An arginine on a loop of the target, a bacterial DUF3253 domain-containing protein, meets both a leucine and an aspartate of the antibody Fv that serves as the binder. Around it lie helical and loop surfaces rich in charged side chains. All structures and binding changes described here come from computational modelling rather than measurement.

Target sequence: MSDAAIREAILAAAVARGADKSLCPSEVARALAPEDWRPLMGRVRREAIALAREGRIEVLRKGRPVDPGAEIRGVIRLRIRP

Starting Fv: VH: QVQLQQSGADLVRPGASVKLSCTASGFTVRLYLMHWVKQRPEQGLEWIGRIDTILRSVKYAPKFQDKATLTADTSSNTAYLQLSSLTSEDTAVYYCGRASPLDSWGQGTTLTVSS VL: DIVMTQSQKLMSTSVGDRVSITCKASQIVNKKVAWYQQKPGQSPKPLIYLASLRHTGVPDRFTGSGSGTDFTLTINNVQSDDLADYFCLQYNSFPFTFGAGTKLELK

Structure prediction before any mutation:
């Protein structure tokens, strides 16, 4: 599983969810590896934060966008940034 | 290795149009926002616009709205900047870049508009 | 449009010095400020993004700080290789806008 494939899966899932809603990173991991998705969670999170630092998506905590340059701990959600 | 290879220098006449290219290697242009920037010695760096091929969205700075057209061809992994109705004010170096903010820049294309 | 003002057009320094280059935004841009280095005949090289994060390969003597409207690029222990033009960029609001630049030259 390449980083490019993970990046594409994040963008596809975020676009499909739309800019008014968010998704959990586990949705991406499960789409990529339905029977063994947990090992992908770290890589999905890392790529999602990289996309947010590039202005492509938002990383959310408790429904609010967070600074993607800061250390992000805990549960996050993802949203496309039109 | 991430690289952006831009088309070579061009000399064109006023009133013409030109299409500058920016071919990516080491990444897929479809997955990144692609930007164009104009540089002139006296006017510095000016952001022209950016293209998002997934959302099919282009943003232009107001002064370039009627001058520039940004497109991309994902099959050739190439972004394009078309400039129309060229004048001497369009003489500049043009850069492409990826992501916001630009984290990789092409080598630049020198455009000279001369009668 | 948001104006990014680099009040110092030219700064003279010596190897080993600490230099601070400032950039002031005409409106709040939060932390969406980047810094670029450019040498004659070359494309800009990314240094800092999100006000304070170093791009890969950038020496740690380059540091960025600030939020809101006031931003600073600090170069500690200046090297001769650091003599260049430095530009800030705000990317908080369209259109993205660059500062006019600060030239760092050797005293």

Heavy-chain residues carry the prefix H:, light-chain residues L:, and target residues none. Numbering is sequential along each chain.

In the starting complex, that arginine, Arg56, touches H:Leu33 and forms a salt bridge with H:Asp52. The heavy-chain loops also cover a helix bearing Arg7, Glu8, Leu11 and Val15, and reach Glu54. The light chain lies against Arg53, and L:Lys31 pairs with Asp67.

## Mutant 1: H:Leu55

H:Leu55→Pro, compared with the starting design, is predicted to reduce affinity sharply. The leucine, in CDR-H2, rests against a nonpolar patch formed by Val15, Ile80 and Pro82. With proline, the model finds no reliable placement for the antibody. Proline has less reach and restricts the backbone, so it may both uncover the patch and distort the loop. Leucine stays.

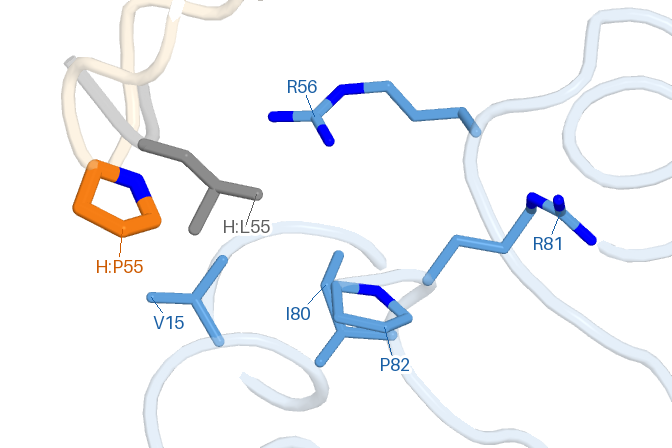
H:Leu55→Pro near Val15, Ile80 and Pro82, with the old side chain gray, the new one orange and target residues blue. These views use one predicted model apiece and draw its polar contacts as dashes; some don't hold up in repeat predictions, and the text doesn't count them.

## Mutant 2: H:Asp103

The H:Asp103→Ser variant will presumably bind much more strongly than the starting design. The CDR-H3 aspartate sits near Glu54, bringing negative charges together, whereas serine makes no lasting contact with the target. Relief of repulsion is a plausible explanation in this setting. Arg7 also trades its hydrogen bond with H:Tyr32 for one with the H:Leu31 backbone. This mutant becomes the best design so far.

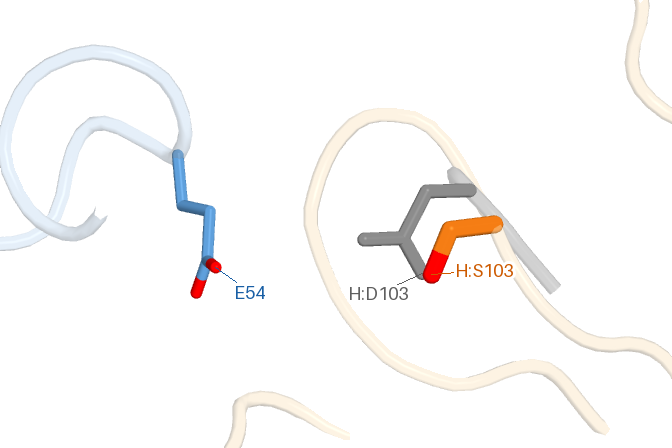
H:Asp103→Ser, shown with Glu54.

## Mutant 3: H:Tyr32

With H:Tyr32→Glu, the modelled complex seems far more loosely bound. The CDR-H1 tyrosine lies against Arg7; glutamate gives up that contact and places a negative charge near Glu54. A backbone hydrogen bond forms between H:Ser100 and Glu54, but the H:Leu31 bond to Arg7 and the L:Tyr49 contact with Arg53 disappear. Losing the ring probably matters, and repulsion may add to the cost. Tyrosine is retained.

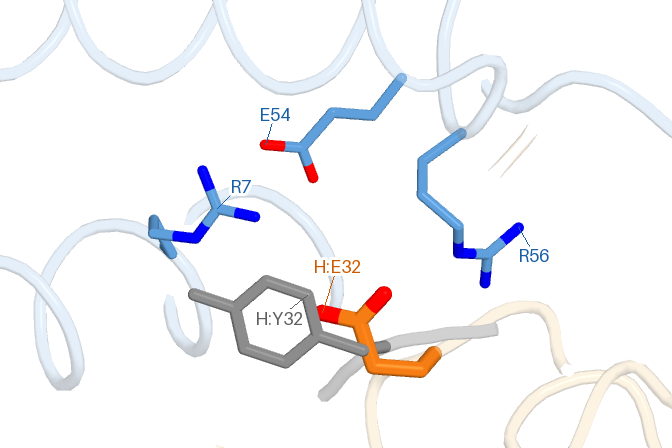
H:Tyr32→Glu among Arg7, Glu54 and Arg56.

## Mutant 4: L:Leu53

The L:Leu53→Thr substitution is expected to reduce affinity. Leucine in CDR-L2 leans on the target's Arg53, whose long side chain offers a partly nonpolar surface. The shorter, more polar threonine leaves it and only grazes Gly69. The heavy chain exchanges the H:Leu31 bond to Arg7 for a H:Tyr32 bond and gains contact with Glu54, apparently without making up the loss. The change is dropped.

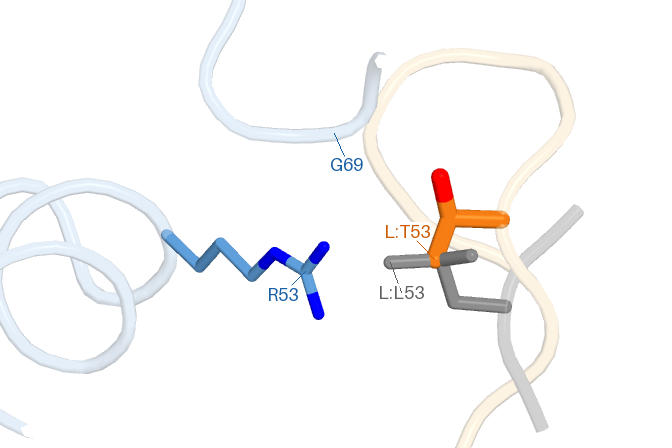
L:Leu53→Thr with Arg53 and Gly69.

## Mutant 5: H:Asp52

H:Asp52→Leu, compared with the best design so far, is predicted to lower affinity severely. This CDR-H2 aspartate supplies the salt bridge to Arg56, and the mutant cannot be placed on the target with any certainty. Leucine is similar in shape but offers neither charge nor hydrogen-bond acceptors, which suggests that the arginine needs a polar partner here. Aspartate stays.

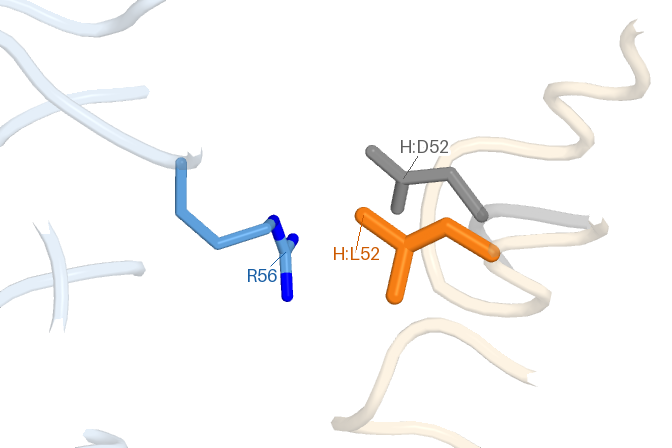
H:Asp52→Leu beside Arg56, with the mutant laid onto the earlier design's pose.

## Mutant 6: H:Tyr32

The H:Tyr32→Leu variant will presumably bind far more weakly than the best design so far. Tyrosine's contact with Arg7 gives way to an uncertain complex from which no new contacts can be read. Leucine is hydrophobic but lacks a broad, flat face, so nonpolar character alone appears insufficient. The change is set aside.

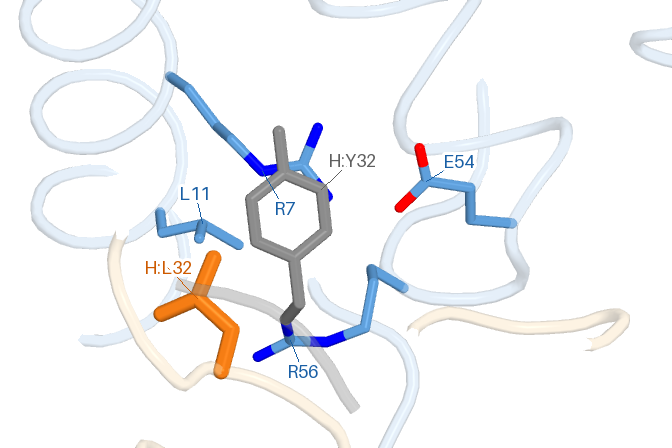
H:Tyr32→Leu laid onto the earlier design's pose, near Arg7, Leu11, Glu54 and Arg56.

## Mutant 7: H:Tyr32

With H:Tyr32→Arg, the computed complex seems much more loosely bound. Again no dependable binding arrangement emerges. Arginine might in principle pair with Glu54, but it replaces the ring beside Arg7 with another positive charge. Since acidic, aliphatic and basic replacements all fare poorly, the missing ring is the likeliest common cause. Tyrosine remains.

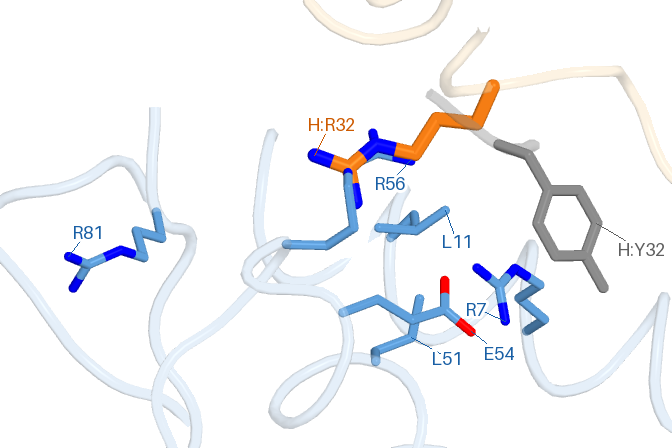
H:Tyr32→Arg laid onto the earlier design's pose, near Arg7, Glu54, Arg56 and Arg81.

## Mutant 8: H:Pro101

The H:Pro101→Gln substitution is predicted to enhance affinity. The CDR-H3 proline has no persistent partner on the target, while glutamine reaches Glu54, and H:Tyr32 now touches that residue too. A longer, polar but uncharged side chain can plausibly cover the glutamate without repelling it. This mutant, which also carries H:Ser103, is now the best design so far.

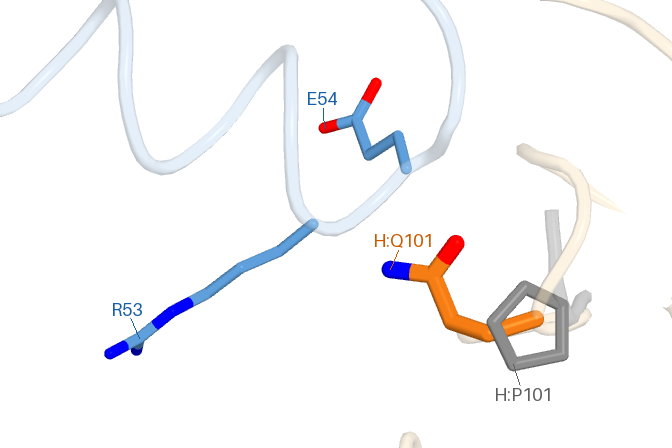
H:Pro101→Gln with Arg53 and Glu54.

## Mutant 9: H:Arg30

H:Arg30→His, compared with the best design so far, is predicted to roughly preserve affinity. The CDR-H1 arginine forms a salt bridge with Glu8, and histidine keeps no regular contact at all. The bridge evidently contributes little, perhaps because water competes well for both charges. With no clear gain, arginine is kept.

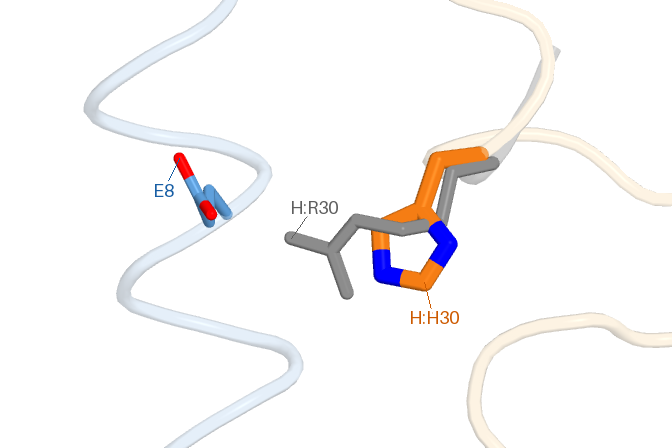
H:Arg30→His, shown with Glu8.

## Mutant 10: H:Leu55

The H:Leu55→Arg variant will presumably bind on par with the best design so far. Leucine here touches Val15 and Pro82. Arginine keeps Val15, trades Pro82 for Ile80 and donates a hydrogen bond to the Arg81 backbone. Its aliphatic stem seems able to stand in for leucine, offering reach and backbone freedom that proline lacks. Leucine is carried forward.

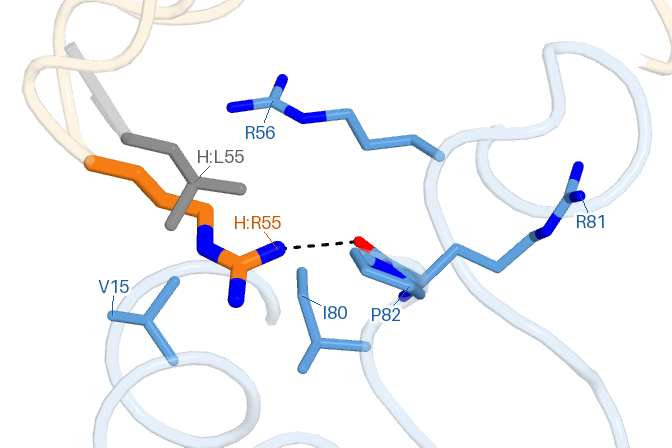
H:Leu55→Arg near Val15, Ile80, Arg81 and Pro82.

## Mutant 11: H:Tyr32

With H:Tyr32→Asn, the predicted complex seems far more loosely bound. Tyrosine now lies against both Arg7 and Glu54, whereas the small asparagine merely brushes these and Arg56. H:Leu31 also loses its hold on Arg7, H:Leu55 shifts from Pro82 to Ile80, and H:Ser100 gains a hydrogen bond to the Glu54 backbone. A small polar group apparently cannot fill the ring's place, and the change is dropped.

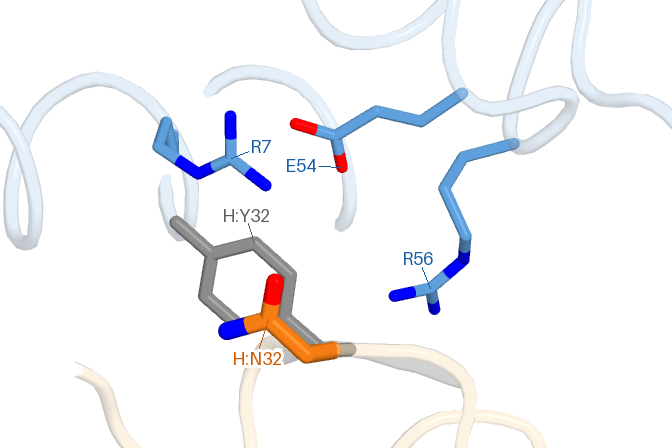
H:Tyr32→Asn among Arg7, Glu54 and Arg56.

## Mutant 12: L:Lys32

The L:Lys32→Arg substitution is expected to enhance affinity. The CDR-L1 lysine sits near the similarly charged Arg81. Arginine keeps that charge but also lies directly against Arg81; flat guanidinium groups can stack despite their repulsion, which may be what happens here. L:Leu50 gains contact with Pro68 and the L:Asn92 backbone hydrogen-bonds to Arg81, although H:Tyr32 leaves Glu54. With this added to the changes already kept, the mutant becomes the best design so far.

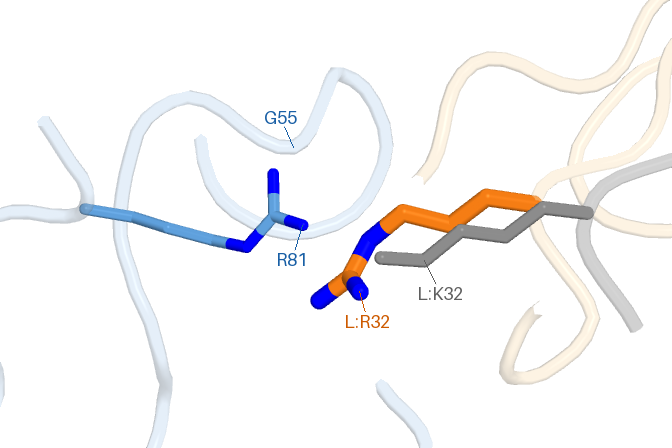
L:Lys32→Arg with Gly55 and Arg81.

## Mutant 13: H:Ser103

H:Ser103→Asp, compared with the best design so far, is predicted to leave affinity about the same. This restores the starting residue, yet now neither serine nor aspartate engages the target, and the earlier approach to Glu54 does not return. The intervening changes may have repositioned the loop, so serine's large early benefit seems to depend on its surroundings. Serine stays.

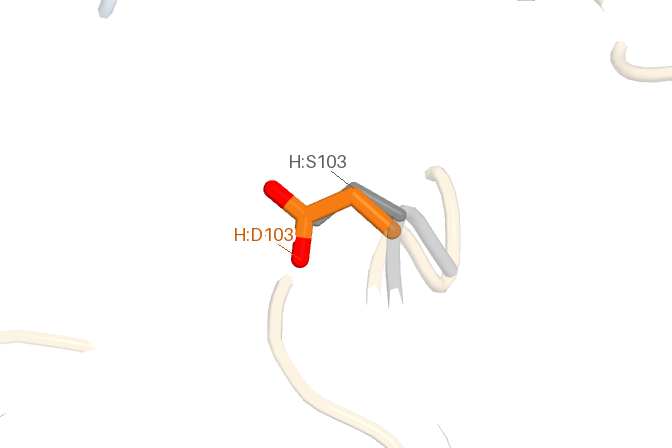
H:Ser103→Asp, with no target residue near enough to draw.

## Mutant 14: H:Arg56

The H:Arg56→Gly variant will presumably bind about as strongly as the best design so far. This CDR-H2 arginine, distinct from the target's Arg56, makes no sustained contact across the interface, and neither does glycine. Removing the side chain therefore seems to cost little. The change is not adopted.

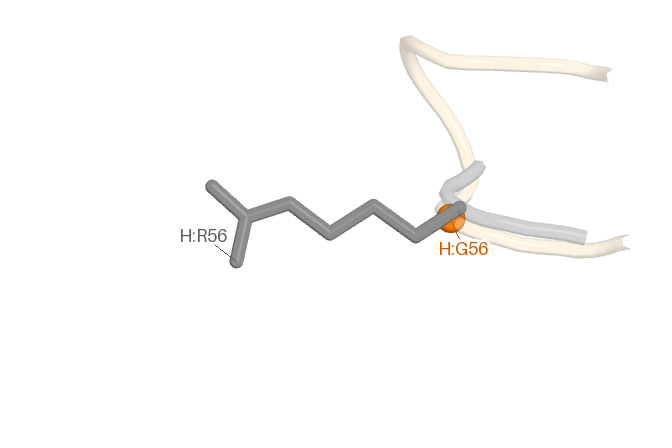
H:Arg56→Gly, with no target residue close enough to show.

## Mutant 15: H:Val58

With H:Val58→Thr, the modelled complex seems just as tightly bound. Both side chains stay clear of the target at this CDR-H2 position. Threonine keeps valine's branched shape, and its hydroxyl finds no partner across the interface, which probably explains the indifference. Valine remains.

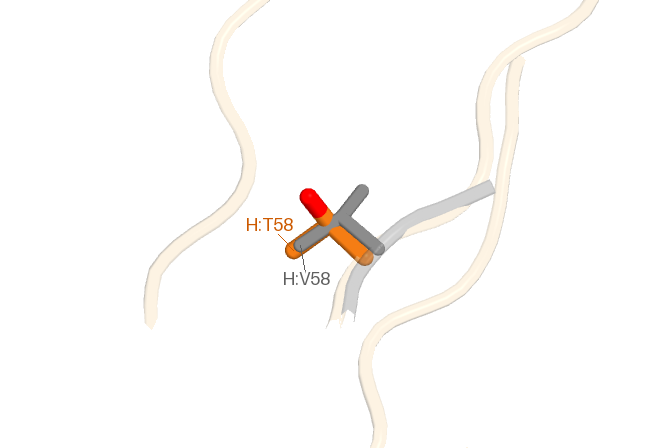
H:Val58→Thr, with no target residue within drawing range.

## Mutant 16: H:Tyr32

The H:Tyr32→Trp substitution is predicted to be about neutral for affinity. Tryptophan maintains tyrosine's contact with Arg7 and extends to Glu54. It is the only tolerated replacement tried here, and the only aromatic one. A broad ring, well suited to lying against arginine, thus seems to matter more than the tyrosine hydroxyl. Tyrosine is kept.

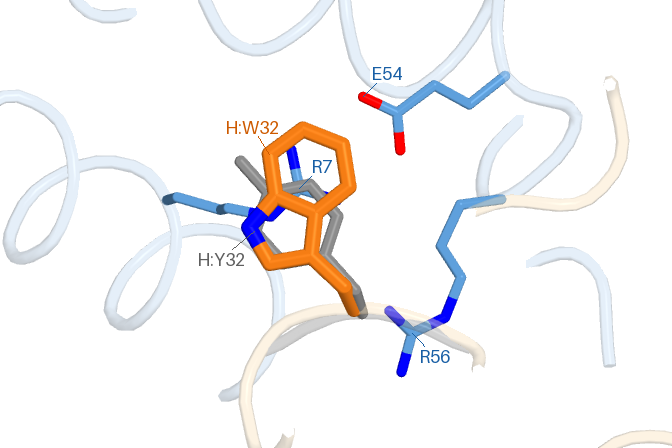
H:Tyr32→Trp among Arg7, Glu54 and Arg56.

## What the predictions favor

The best design overall is mutant 12, carrying H:Pro101→Gln/H:Asp103→Ser/L:Lys32→Arg. It is predicted to bind much more strongly than the starting Fv, and its interface is modelled with confidence.

Final Fv: VH: QVQLQQSGADLVRPGASVKLSCTASGFTVRLYLMHWVKQRPEQGLEWIGRIDTILRSVKYAPKFQDKATLTADTSSNTAYLQLSSLTSEDTAVYYCGRASQLSSWGQGTTLTVSS VL: DIVMTQSQKLMSTSVGDRVSITCKASQIVNKRVAWYQQKPGQSPKPLIYLASLRHTGVPDRFTGSGSGTDFTLTINNVQSDDLADYFCLQYNSFPFTFGAGTKLELK

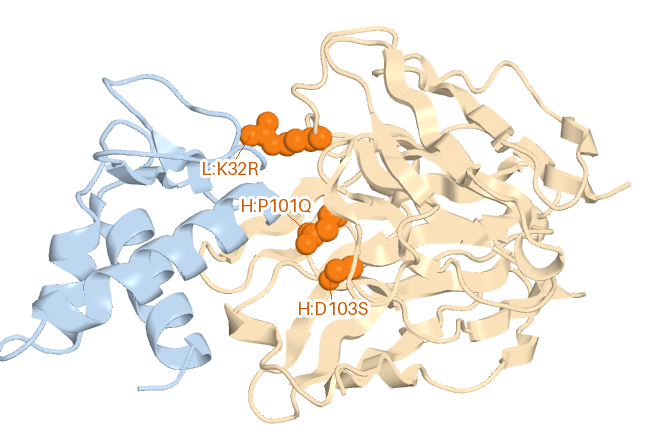
The final complex, with the target pale blue, the binder pale orange and side chains that differ from the start as orange spheres.

The predictions favor a large aromatic residue at H:32 against Arg7 and an aspartate at H:52 paired with Arg56. The patch around Val15 suits a side chain with a long nonpolar portion at H:55, either leucine or arginine, and Arg53 prefers leucine to threonine at L:53. Glutamine at H:101 adds contact with Glu54, and arginine at L:32 serves better than lysine beside Arg81. H:Leu31, H:Leu33, H:Ile54, H:Ala99, L:Lys31, L:Leu50 and L:Asn92 complete the interface, though their individual importance is untested.

There is more latitude at H:30, whose salt bridge appears dispensable, and at H:56 and H:58, which do not engage the target. H:103 accepts serine or aspartate in the final setting. The modelling argues against nonaromatic residues at H:32, a nonpolar replacement for H:Asp52, proline at H:55, a short polar side chain at L:53, and any acidic group that ends up close to Glu54.